Mutations in an antibody Fv against UPF0122 protein LIP_1627

The target is UPF0122 protein LIP_1627, from Bacillota.

Target sequence: MEMGLLYDSYGELLTEKQRRFFELYFLDDLSLGEIADQFAVSRQAVYDILRRSQNTLERMEAKLGLVAAERARAGRLASLMTDAERLVQALADPASGSPEARRAAEAVRRGLEGLRSLERADAGGGAAGGLRTSE

Starting antibody Fv, heavy chain (H:) and light chain (L:): VH: EVQLQQSGPELVKPGASVKMSCKASGYDFTDYNMHWVKQKPGQGLEWIGYIAPAFGATKYNEKFKGKATLTSDKSSSTAYMELSSLTSEDSAVYYCARIRTKGYWGQGTLVTVSA VL: DIVMTQSPATLSVTPGDRVSLSCRASQSVGNYLHWYRQKSHESPRLLIKYASTLESGIPSRFSGSGSGSDFTLSINSVEPEDVGVYYCQNAYRSGITFGSGTKLEIK

Co-folded model of the target and the binder:
Amino acid sequence: MEMGLLYDSYGELLTEKQRRFFELYFLDDLSLGEIADQFAVSRQAVYDILRRSQNTLERMEAKLGLVAAERARAGRLASLMTDAERLVQALADPASGSPEARRAAEAVRRGLEGLRSLERADAGGGAAGGLRTSE
Amino acid sequence: EVQLQQSGPELVKPGASVKMSCKASGYDFTDYNMHWVKQKPGQGLEWIGYIAPAFGATKYNEKFKGKATLTSDKSSSTAYMELSSLTSEDSAVYYCARIRTKGYWGQGTLVTVSA
Amino acid sequence: DIVMTQSPATLSVTPGDRVSLSCRASQSVGNYLHWYRQKSHESPRLLIKYASTLESGIPSRFSGSGSGSDFTLSINSVEPEDVGVYYCQNAYRSGITFGSGTKLEIK
């Protein structure tokens, strides 16, 4: 399970403390012990807060499926791009297709590229951007 | 004493998959994330991603999504990496490491992809 | 991604020389920068952590300086055993990135 994707979609549903611990552990690569020391709490308390954060994120994905839907859309776009590239290549030979067919194939390919760009922009503007911007 | 013991070298064919291991000892395996790093012969270090054994959570460098799969087994304190759809570009030494505060590195696993 | 740029790519020196290796980050990383040396056929070894803190067991001829986006590793008097490739590592936030390395050679 890639917790960063869940956090991008649902991180705003976490409390401020949950978000801070999540970022320190999953983004900043601090150990449970290091976070515990920094916040003067037990290692078990850090673990418990992170576990509850994980459960909240997973419950939201179980209800809403935003990450799954985004992955499915990206996968379908990738497949359609592959098919469009094959079609463009198959029509490159003048004997294999008409000028109208080649223009239509190129228009489909450009349309799919445009849709993929919109999907990336929307994903970049999603809920908890902290994980995406730590890069 | 902290030790990261990696599995032995692999010679594999293009298109196949390989799974390597990194057994940790001398510390609480679930307390720290385990990182994986690639190094092609004569080239620099490239971060692949990490696994958080306590939660089964992973993070990947975007370049390695779909190529690498990170797993772990808490009961054996062992981290695993599987590489799929191998090509000659995957021929490299692969390290497991705890790279935050002390810089503990495994000895590396050499993967050679050859027809 | 934070890009780490190291210079020079190769540095050929005589034992006893004082050398400086440069590492530049594409955006500020504060002091979250580590230096490693990798000898031929070995795993990387941590030399300097948090820009300037010498790791235990590393000779005092090594030192690190800098903060923000510009960092320097210095070797006061190079010894033959210092041959290897030196990497800087961004340790800021989630993205682990390494510089391309500086190869230190003896003439």
């Amino acid at each position: 399970m890639e917790m960063g994707l869940l956090y991008d979609s649902y991180g705003e549903l976490l409390t401020e403390k949950q978000r801070r611990f999540f970022e320190l552990y999953f983004l900043d690569d601090l150990s449970l012990g290091e976070i515990a020391d920094q916040f003067a709490v037990s290692r078990q308390a850090v673990y418990d807060i992170l576990r509850r954060s994980q459960n909240t994120l997973e419950r939201m994905e179980a209800k809403l499926g935003l990450v799954a839907a985004e992955r499915a859309r990206a996968g379908r776009l990738a497949s359609l791009m592959t098919d469009a590239e094959r079609l463009v290549q198959a029509l490159a030979d003048p004997a294999s297709g008409s000028p109208e067919a080649r223009r239509a194939a190129e228009a489909v390919r450009r349309g799919l590229e445009g849709l993929r760009s919109l999907e990336r922009a929307d994903a970049g503007g999603g809920a908890a951007g902290g994980l995406r911007t730590s890069e | 004493e902290v030790q990261l013991q990696q599995s032995g070298p692999e010679l594999v064919k293009p298109g196949a998959s390989v799974k390597m291991s990194c057994k940790a000892s001398g510390y609480d395996f679930t307390d720290y994330n385990m990182h994986w790093v690639k190094q092609k012969p004569g080239q620099g270090l490239e971060w692949i991603g990490y696994i958080a054994p306590a939660f089964g959570a992973t993070k990947y460098n975007e370049k390695f999504k779909g190529k690498a799969t990170l797993t772990s087994d808490k009961s054996s304190s062992t981290a695993y990496m599987e590489l799929s759809s191998l090509t000659s570009e995957d021929s490299a030494v692969y390290y497991c490491a705890r790279i935050r505060t002390k810089g503990y590195w495994g000895q590396g696993t050499l993967v050679t992809v050859s027809a | 991604d934070i890009v780490m740029t190291q210079s020079p790519a190769t540095l050929s020196v005589t034992p006893g020389d004082r050398v400086s290796l440069s590492c530049r980050a594409s955006q500020s990383v504060g002091n979250y920068l580590h230096w490693y040396r990798q000898k031929s056929h070995e795993s990387p070894r941590l030399l300097i952590k948090y820009a300037s803190t010498l790791e235990s067991g590393i000779p005092s001829r090594f030192s690190g300086s800098g903060s923000g986006s510009d960092f320097t590793l210095s070797i006061n008097s190079v010894e033959p055993e210092d041959v290897g490739v030196y990497y800087c590592q961004n340790a800021y936030r989630s993205g682990i990135t390494f510089g391309s390395g500086t190869k230190l050679e003896i003439k």

The structures and the changes in binding described here are a computational model's predictions; none has been measured. Residues are numbered sequentially along each chain.

The first trial makes one mutation, L:A91N, in the third light-chain loop, CDR-L3. In the starting design, which serves as the first reference, A91 has no steady contact with the target. Its neighbor L:R93 forms a salt bridge with target D28. The trial gives a predicted gain, so the design with N91 becomes the reference. The new side chain makes only slight contact with target L27, D28 and D29, and the R93 salt bridge is lost. A polar amide may suit this acidic stretch better than a bare methyl group, but the contacts alone do not account for the gain.

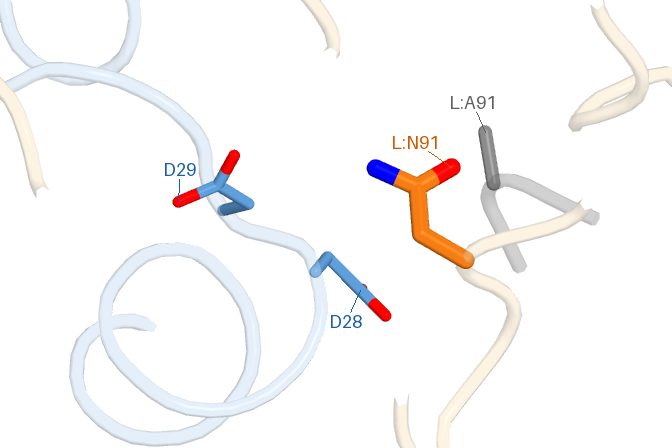
L:A91N near target D28 and D29, with the old side chain in gray, the new one in orange and target residues in blue; the old binder is laid onto the new pose. Throughout, dashed lines are the polar contacts of just the one model drawn; the text goes by what most predictions agree on, which may be fewer bonds.

The next trial stays in CDR-L3 with L:Y92Q, which swaps a large aromatic side chain for a smaller polar one. In the reference, Y92 has no steady contact with the target. The predicted effect is neutral, and the reference is kept. Q92 only grazes target L27. Since neither side chain engages the target firmly, there is probably little here to win or lose.

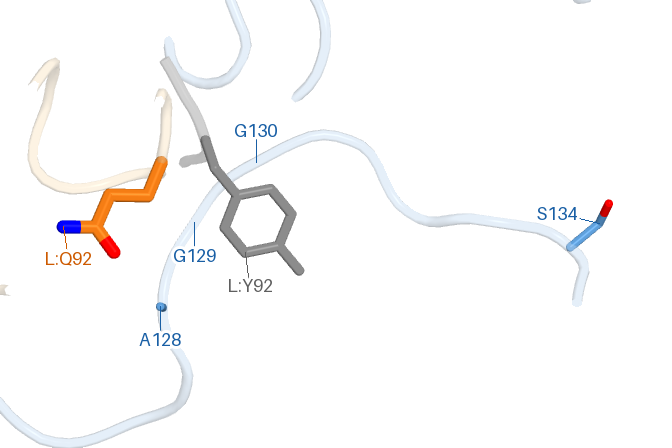
L:Y92Q, drawn with target A128, G129, G130 and S134.

Now two mutations come together in CDR-H1: H:N33L/H:H35E. In the reference, the N33 side chain hydrogen-bonds to the backbone of target Y25 and also bonds with Y25 and D29. H35 hydrogen-bonds to D29 and rests against it. The outcome is a large predicted loss, and the mutations are dropped. The model no longer finds a reliable placement for either new residue. Leucine cannot form the hydrogen bonds of N33, and glutamate brings negative charge towards an aspartate, so both changes look unfavorable. The trial cannot divide the loss between them.

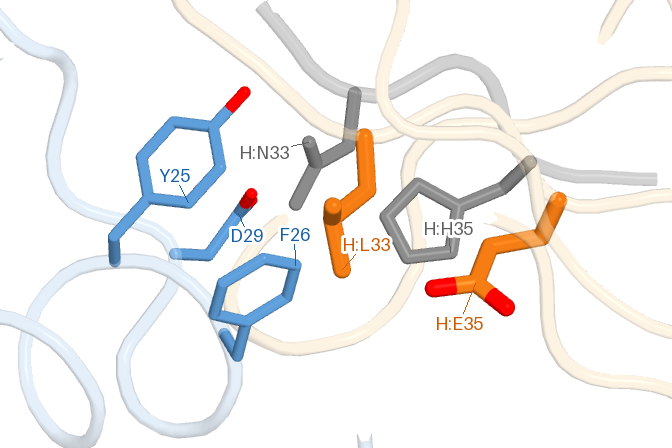
H:N33L and H:H35E, with target Y25, F26 and D29.

Three heavy-chain mutations follow: H:Y32K/H:N33I in CDR-H1 and H:A54Y in CDR-H2. In the reference, Y32 lies against target S31, N33 makes the hydrogen bonds to Y25 and D29 already described, and the backbone of A54 hydrogen-bonds to target R51. The trial ends in a predicted loss, and the reference does not change. K32 does gain a salt bridge with D29 and a hydrogen bond to its backbone, while Y54 packs against target L32 and Y47. But the binder shifts on the target, I33 keeps only packing against Y25, and both the H35 contacts with D29 and the hydrogen bond from H:Y50 to the backbone of F26 disappear. A likely reason is that the new contacts do not repay the lost hydrogen bonds, though the three mutations cannot be judged separately.

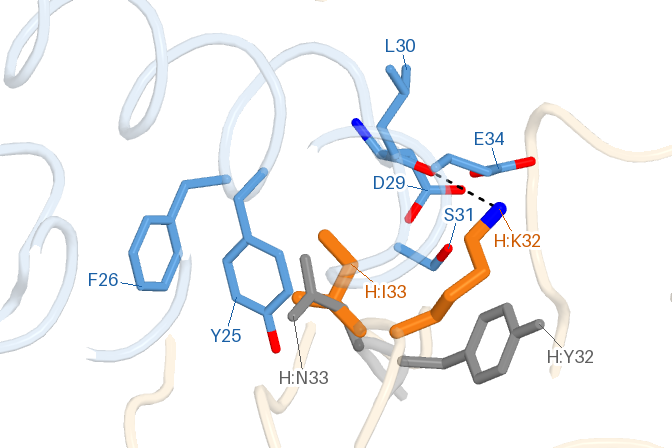
H:Y32K and H:N33I, with target Y25, F26, D29, L30, S31 and E34.

The next pair is H:D31N, in CDR-H1, with L:R93P, in CDR-L3. In the reference, D31 forms a salt bridge with target R43 and a backbone-to-backbone hydrogen bond with L32. R93 touches L27 and D28 only lightly. The prediction is a large loss, and neither mutation is carried forward. N31 stays near Y25, S31, L32 and R43 but holds none of them firmly, P93 just grazes L27, and H:R100 no longer packs against L30. Asparagine is close to aspartate in size but has no charge, so the missing salt bridge to R43 is the likeliest cause. Because R93P came along, that remains an inference.

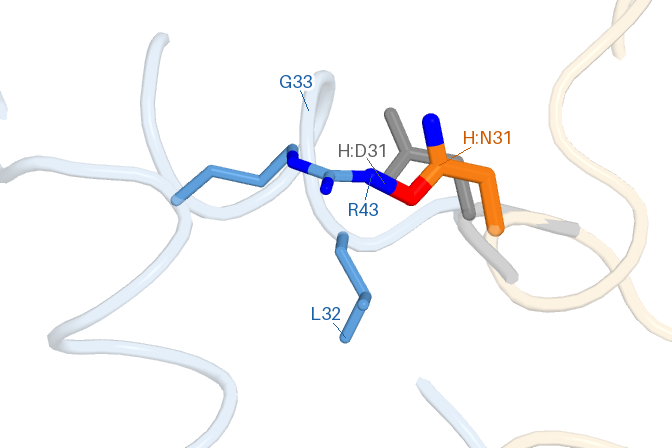
H:D31N, with target L32, G33 and R43.

Two neighbors in CDR-H3 change next: H:R100S/H:T101E. In the reference, the R100 side chain hydrogen-bonds to the backbone of target D28 and packs against D28, D29 and L30, while T101 hydrogen-bonds to target E34. The predicted effect is positive, and the design with both mutations becomes the new reference. S100 now lies against D29 and bonds to it through its own backbone. E101 hydrogen-bonds to S31 and packs against E34, although two like charges then sit close together. On the light chain, Y32 packs against D28, the N91 side chain bonds to the backbone of D28, and R93 bonds to D28 through its backbone. Against this, H:A52 loses its packing on Y25 and A54 its backbone bond to R51. The added light-chain contacts may explain the gain, but the share of each mutation is unknown.

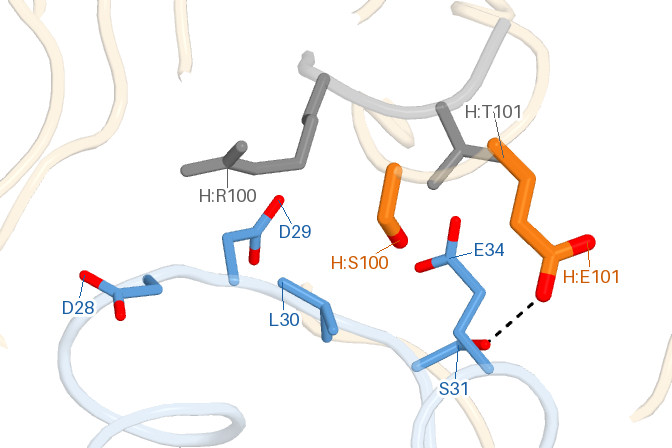
H:R100S and H:T101E, with target D28, D29, L30, S31 and E34.

The following trial returns to two heavy-chain positions with H:N33I, in CDR-H1, and H:A54H, in CDR-H2. In the new reference, N33 still makes its hydrogen bonds to Y25 and D29 and also packs against Y25, while A54 makes only slight contact with Y25, Y47 and R51. The result is a predicted loss, and the reference stands. I33 keeps the packing on Y25 but none of the hydrogen bonds. H54 gains packing against Y47, and H:Y50 no longer packs against F26. The plainest reading is that isoleucine, a greasy side chain, cannot meet the polar needs that asparagine serves.

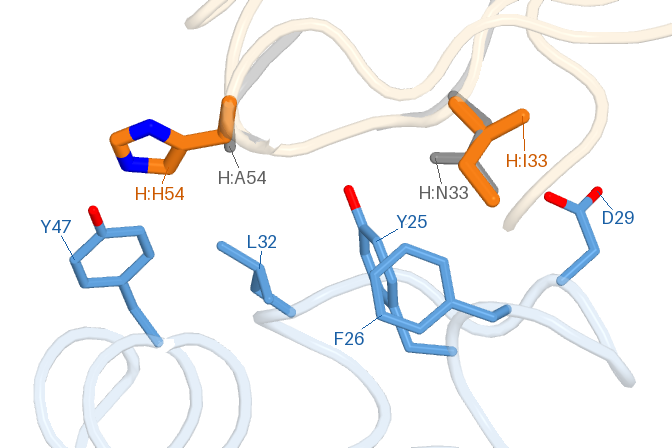
H:N33I and H:A54H, with target Y25, F26, D29, L32 and Y47.

H:A54H appears again in the next trial, this time with H:Y32H, in CDR-H1, and H:I99L, in CDR-H3. In the reference, Y32 lies against S31, A54 has only its slight contacts, and I99 just touches D29. The model predicts no real change, so the reference is retained. H32 still lies against S31, H54 packs against Y47, and L99 touches D29 as lightly as isoleucine did. H:D31 loses its packing on R43 and H:Y50 its packing on F26. Histidine is a flat ring like tyrosine, only smaller, which may be why it can stand in at position 32.

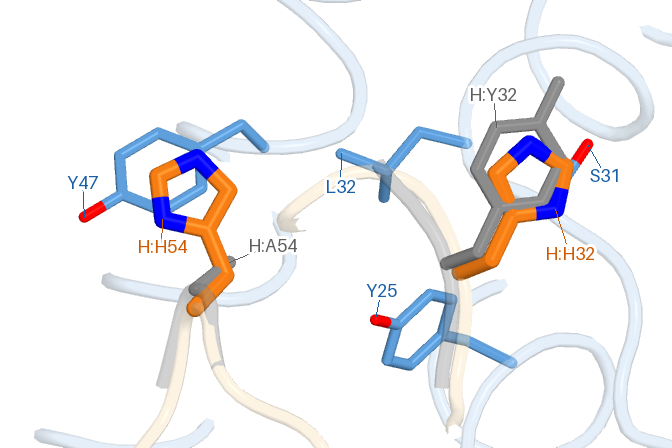
H:A54H and H:Y32H, with target Y25, S31, L32 and Y47.

A single mutation follows in CDR-L3, L:S94G. In the reference, S94 has no steady contact with the target. The predicted effect is again neutral, and the mutation is not adopted. G94 does form a backbone-to-backbone hydrogen bond with target L27, and H:A52 packs against Y25. The contacts do not show why these additions bring no predicted benefit.

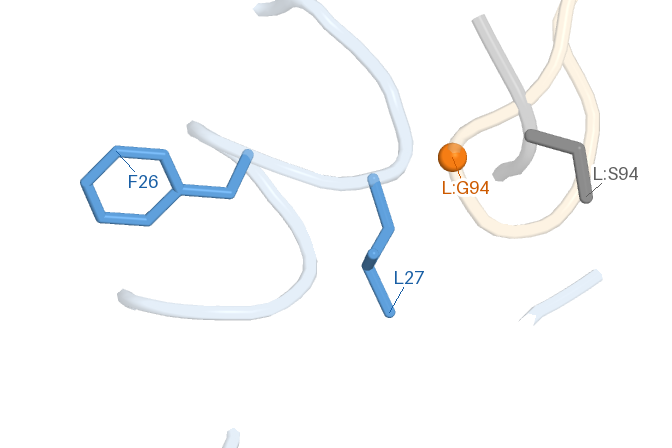
L:S94G, with target F26 and L27.

The same L:S94G is now combined with H:I99L, in CDR-H3, and L:Y32D, in CDR-L1. In the reference, I99 only touches D29, L:Y32 packs against D28 and L30, and S94 has no steady contact. This combination gives a predicted gain and becomes the reference. G94 again pairs its backbone with L27, the L:N91 side chain bonds to the backbone of L27, and H:A52 packs against Y25. L99 touches D29 as lightly as before, D32 has no steady contact, and L:R93 loses its backbone bond to D28. S94G had no predicted effect alone, so the gain seems to need at least one of its partners, but the contacts do not say which.

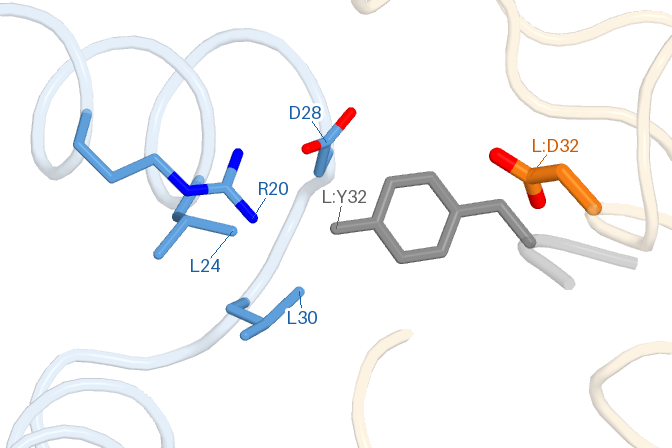
L:Y32D, with target R20, L24, D28 and L30.

On this reference, H:Y32H/H:A54H are tried as a pair. Y32 lies against S31, while A54 packs against Y47 and bonds to R51 through its backbone. The predicted change is negligible, and the reference is kept. Both histidines preserve the contacts of the residues they replace, and H:E101 adds packing on S31. With the same contacts held, a neutral result is unsurprising.

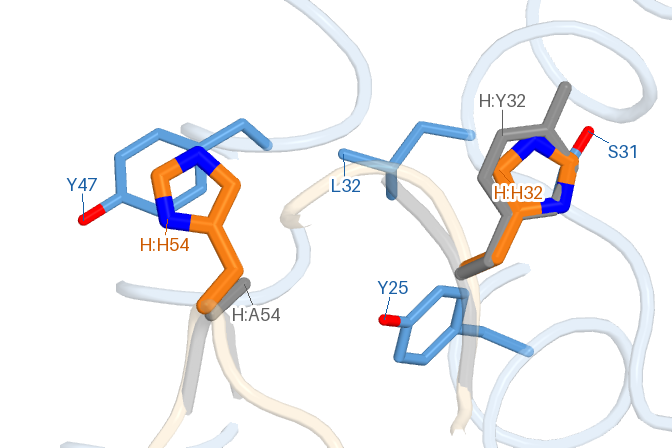
H:A54H and H:Y32H, with target Y25, S31, L32 and Y47.

The next trial changes one residue in CDR-H2, H:F55R. In the reference, F55 packs against target Y25, F26, Y47, L50, R51 and Q54, and its backbone hydrogen-bonds to Q54. The outcome is a large predicted loss, and phenylalanine stays. R55 forms a salt bridge with D29, but the whole binder shifts, and the H:N33 bond to Y25 and the L:N91 bond to the L27 backbone are lost. One new charge pair probably cannot replace an aromatic ring buried among so many neighbors.

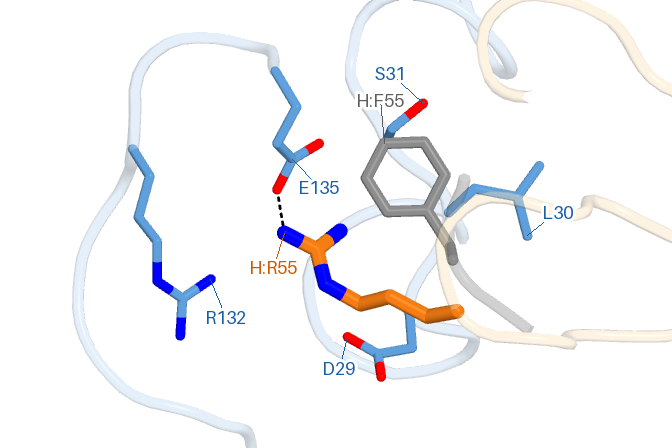
H:F55R, with target D29, L30, S31, R132 and E135; the old binder is laid onto the new pose.

H:A54H is then paired with L:E55Q, in CDR-L2. A54 packs against Y47 and bonds to R51 through its backbone, while L:E55 has no steady contact with the target. The model again sees no meaningful difference, and the reference is unchanged. H54 keeps the packing on Y47 but not the bond to R51, and Q55 is as detached as glutamate was. A residue that does not touch the target has little direct influence on binding.

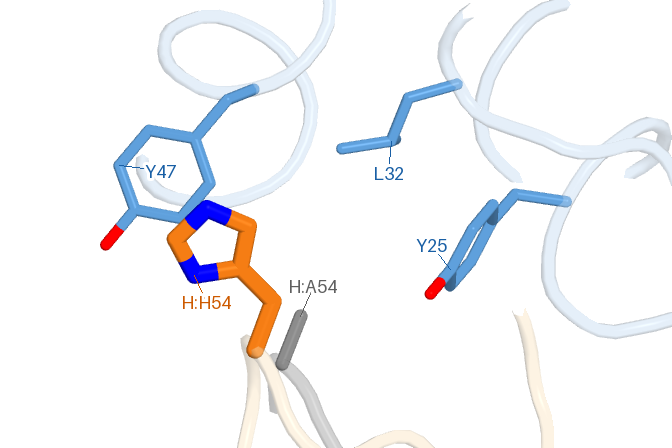
H:A54H, with target Y25, L32 and Y47.

The last trial makes two mutations in CDR-H2, H:Y50M/H:A54I. In the reference, the Y50 side chain hydrogen-bonds to the backbone of F26, and A54 makes its usual contacts with Y47 and R51. The effect is a predicted loss, and both mutations are rejected. M50 packs against F26 and I54 against Y25, L32 and Y47, yet the binder shifts. H:F55 loses its packing on Y25 and its backbone bond to Q54, and H:K59 its packing on E2. Methionine cannot replace the tyrosine's hydrogen bond, which may contribute, but the two mutations are not separated.

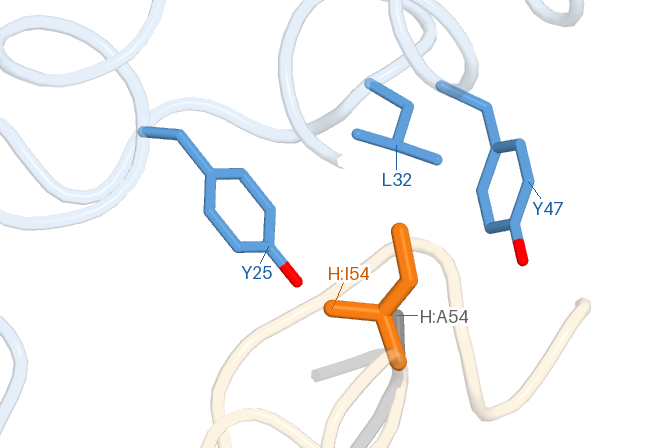
H:A54I, with target Y25, L32 and Y47.

The overall best is therefore the reference set by H:I99L/L:Y32D/L:S94G, which also carries L:A91N and H:R100S/H:T101E. Its predicted gain over the starting design is large, and the model is confident in its interface.

Final design: VH: EVQLQQSGPELVKPGASVKMSCKASGYDFTDYNMHWVKQKPGQGLEWIGYIAPAFGATKYNEKFKGKATLTSDKSSSTAYMELSSLTSEDSAVYYCARLSEKGYWGQGTLVTVSA VL: DIVMTQSPATLSVTPGDRVSLSCRASQSVGNDLHWYRQKSHESPRLLIKYASTLESGIPSRFSGSGSGSDFTLSINSVEPEDVGVYYCQNNYRGGITFGSGTKLEIK

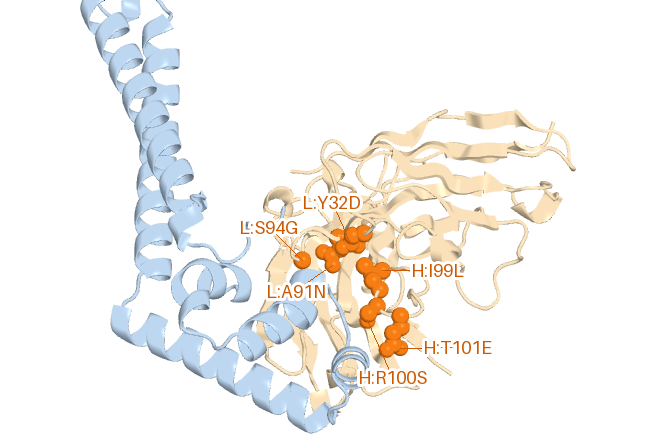
The whole final complex, with the target in pale blue, the binder in pale orange and the side chains that differ from the start as orange spheres.

Taken together, the predictions favor a heavy chain that carries most of the interface. At H:55 they favor a large aromatic side chain, set among Y25, F26, Y47 and L50; arginine there is costly. At H:33 they favor a small polar side chain that can hydrogen-bond to Y25 and D29. Every trial with leucine or isoleucine there loses, always in company, although H:A54H, the partner in one of them, is neutral in other combinations. H:D31 appears to matter for its negative charge facing R43, and H:H35 and H:Y50 for their hydrogen bonds, but each was changed only alongside another residue. H:32 accepts tyrosine or histidine, and H:54 alanine or histidine; the bulkier tyrosine and isoleucine at H:54 appear only in losing combinations. Near D28 to S31, asparagine at L:91 is favored on its own evidence, and serine and glutamate at H:100 and H:101 as a pair. The things to avoid are greasy side chains where the target offers hydrogen bonds, and the loss of the aromatic anchor for the sake of a single new salt bridge.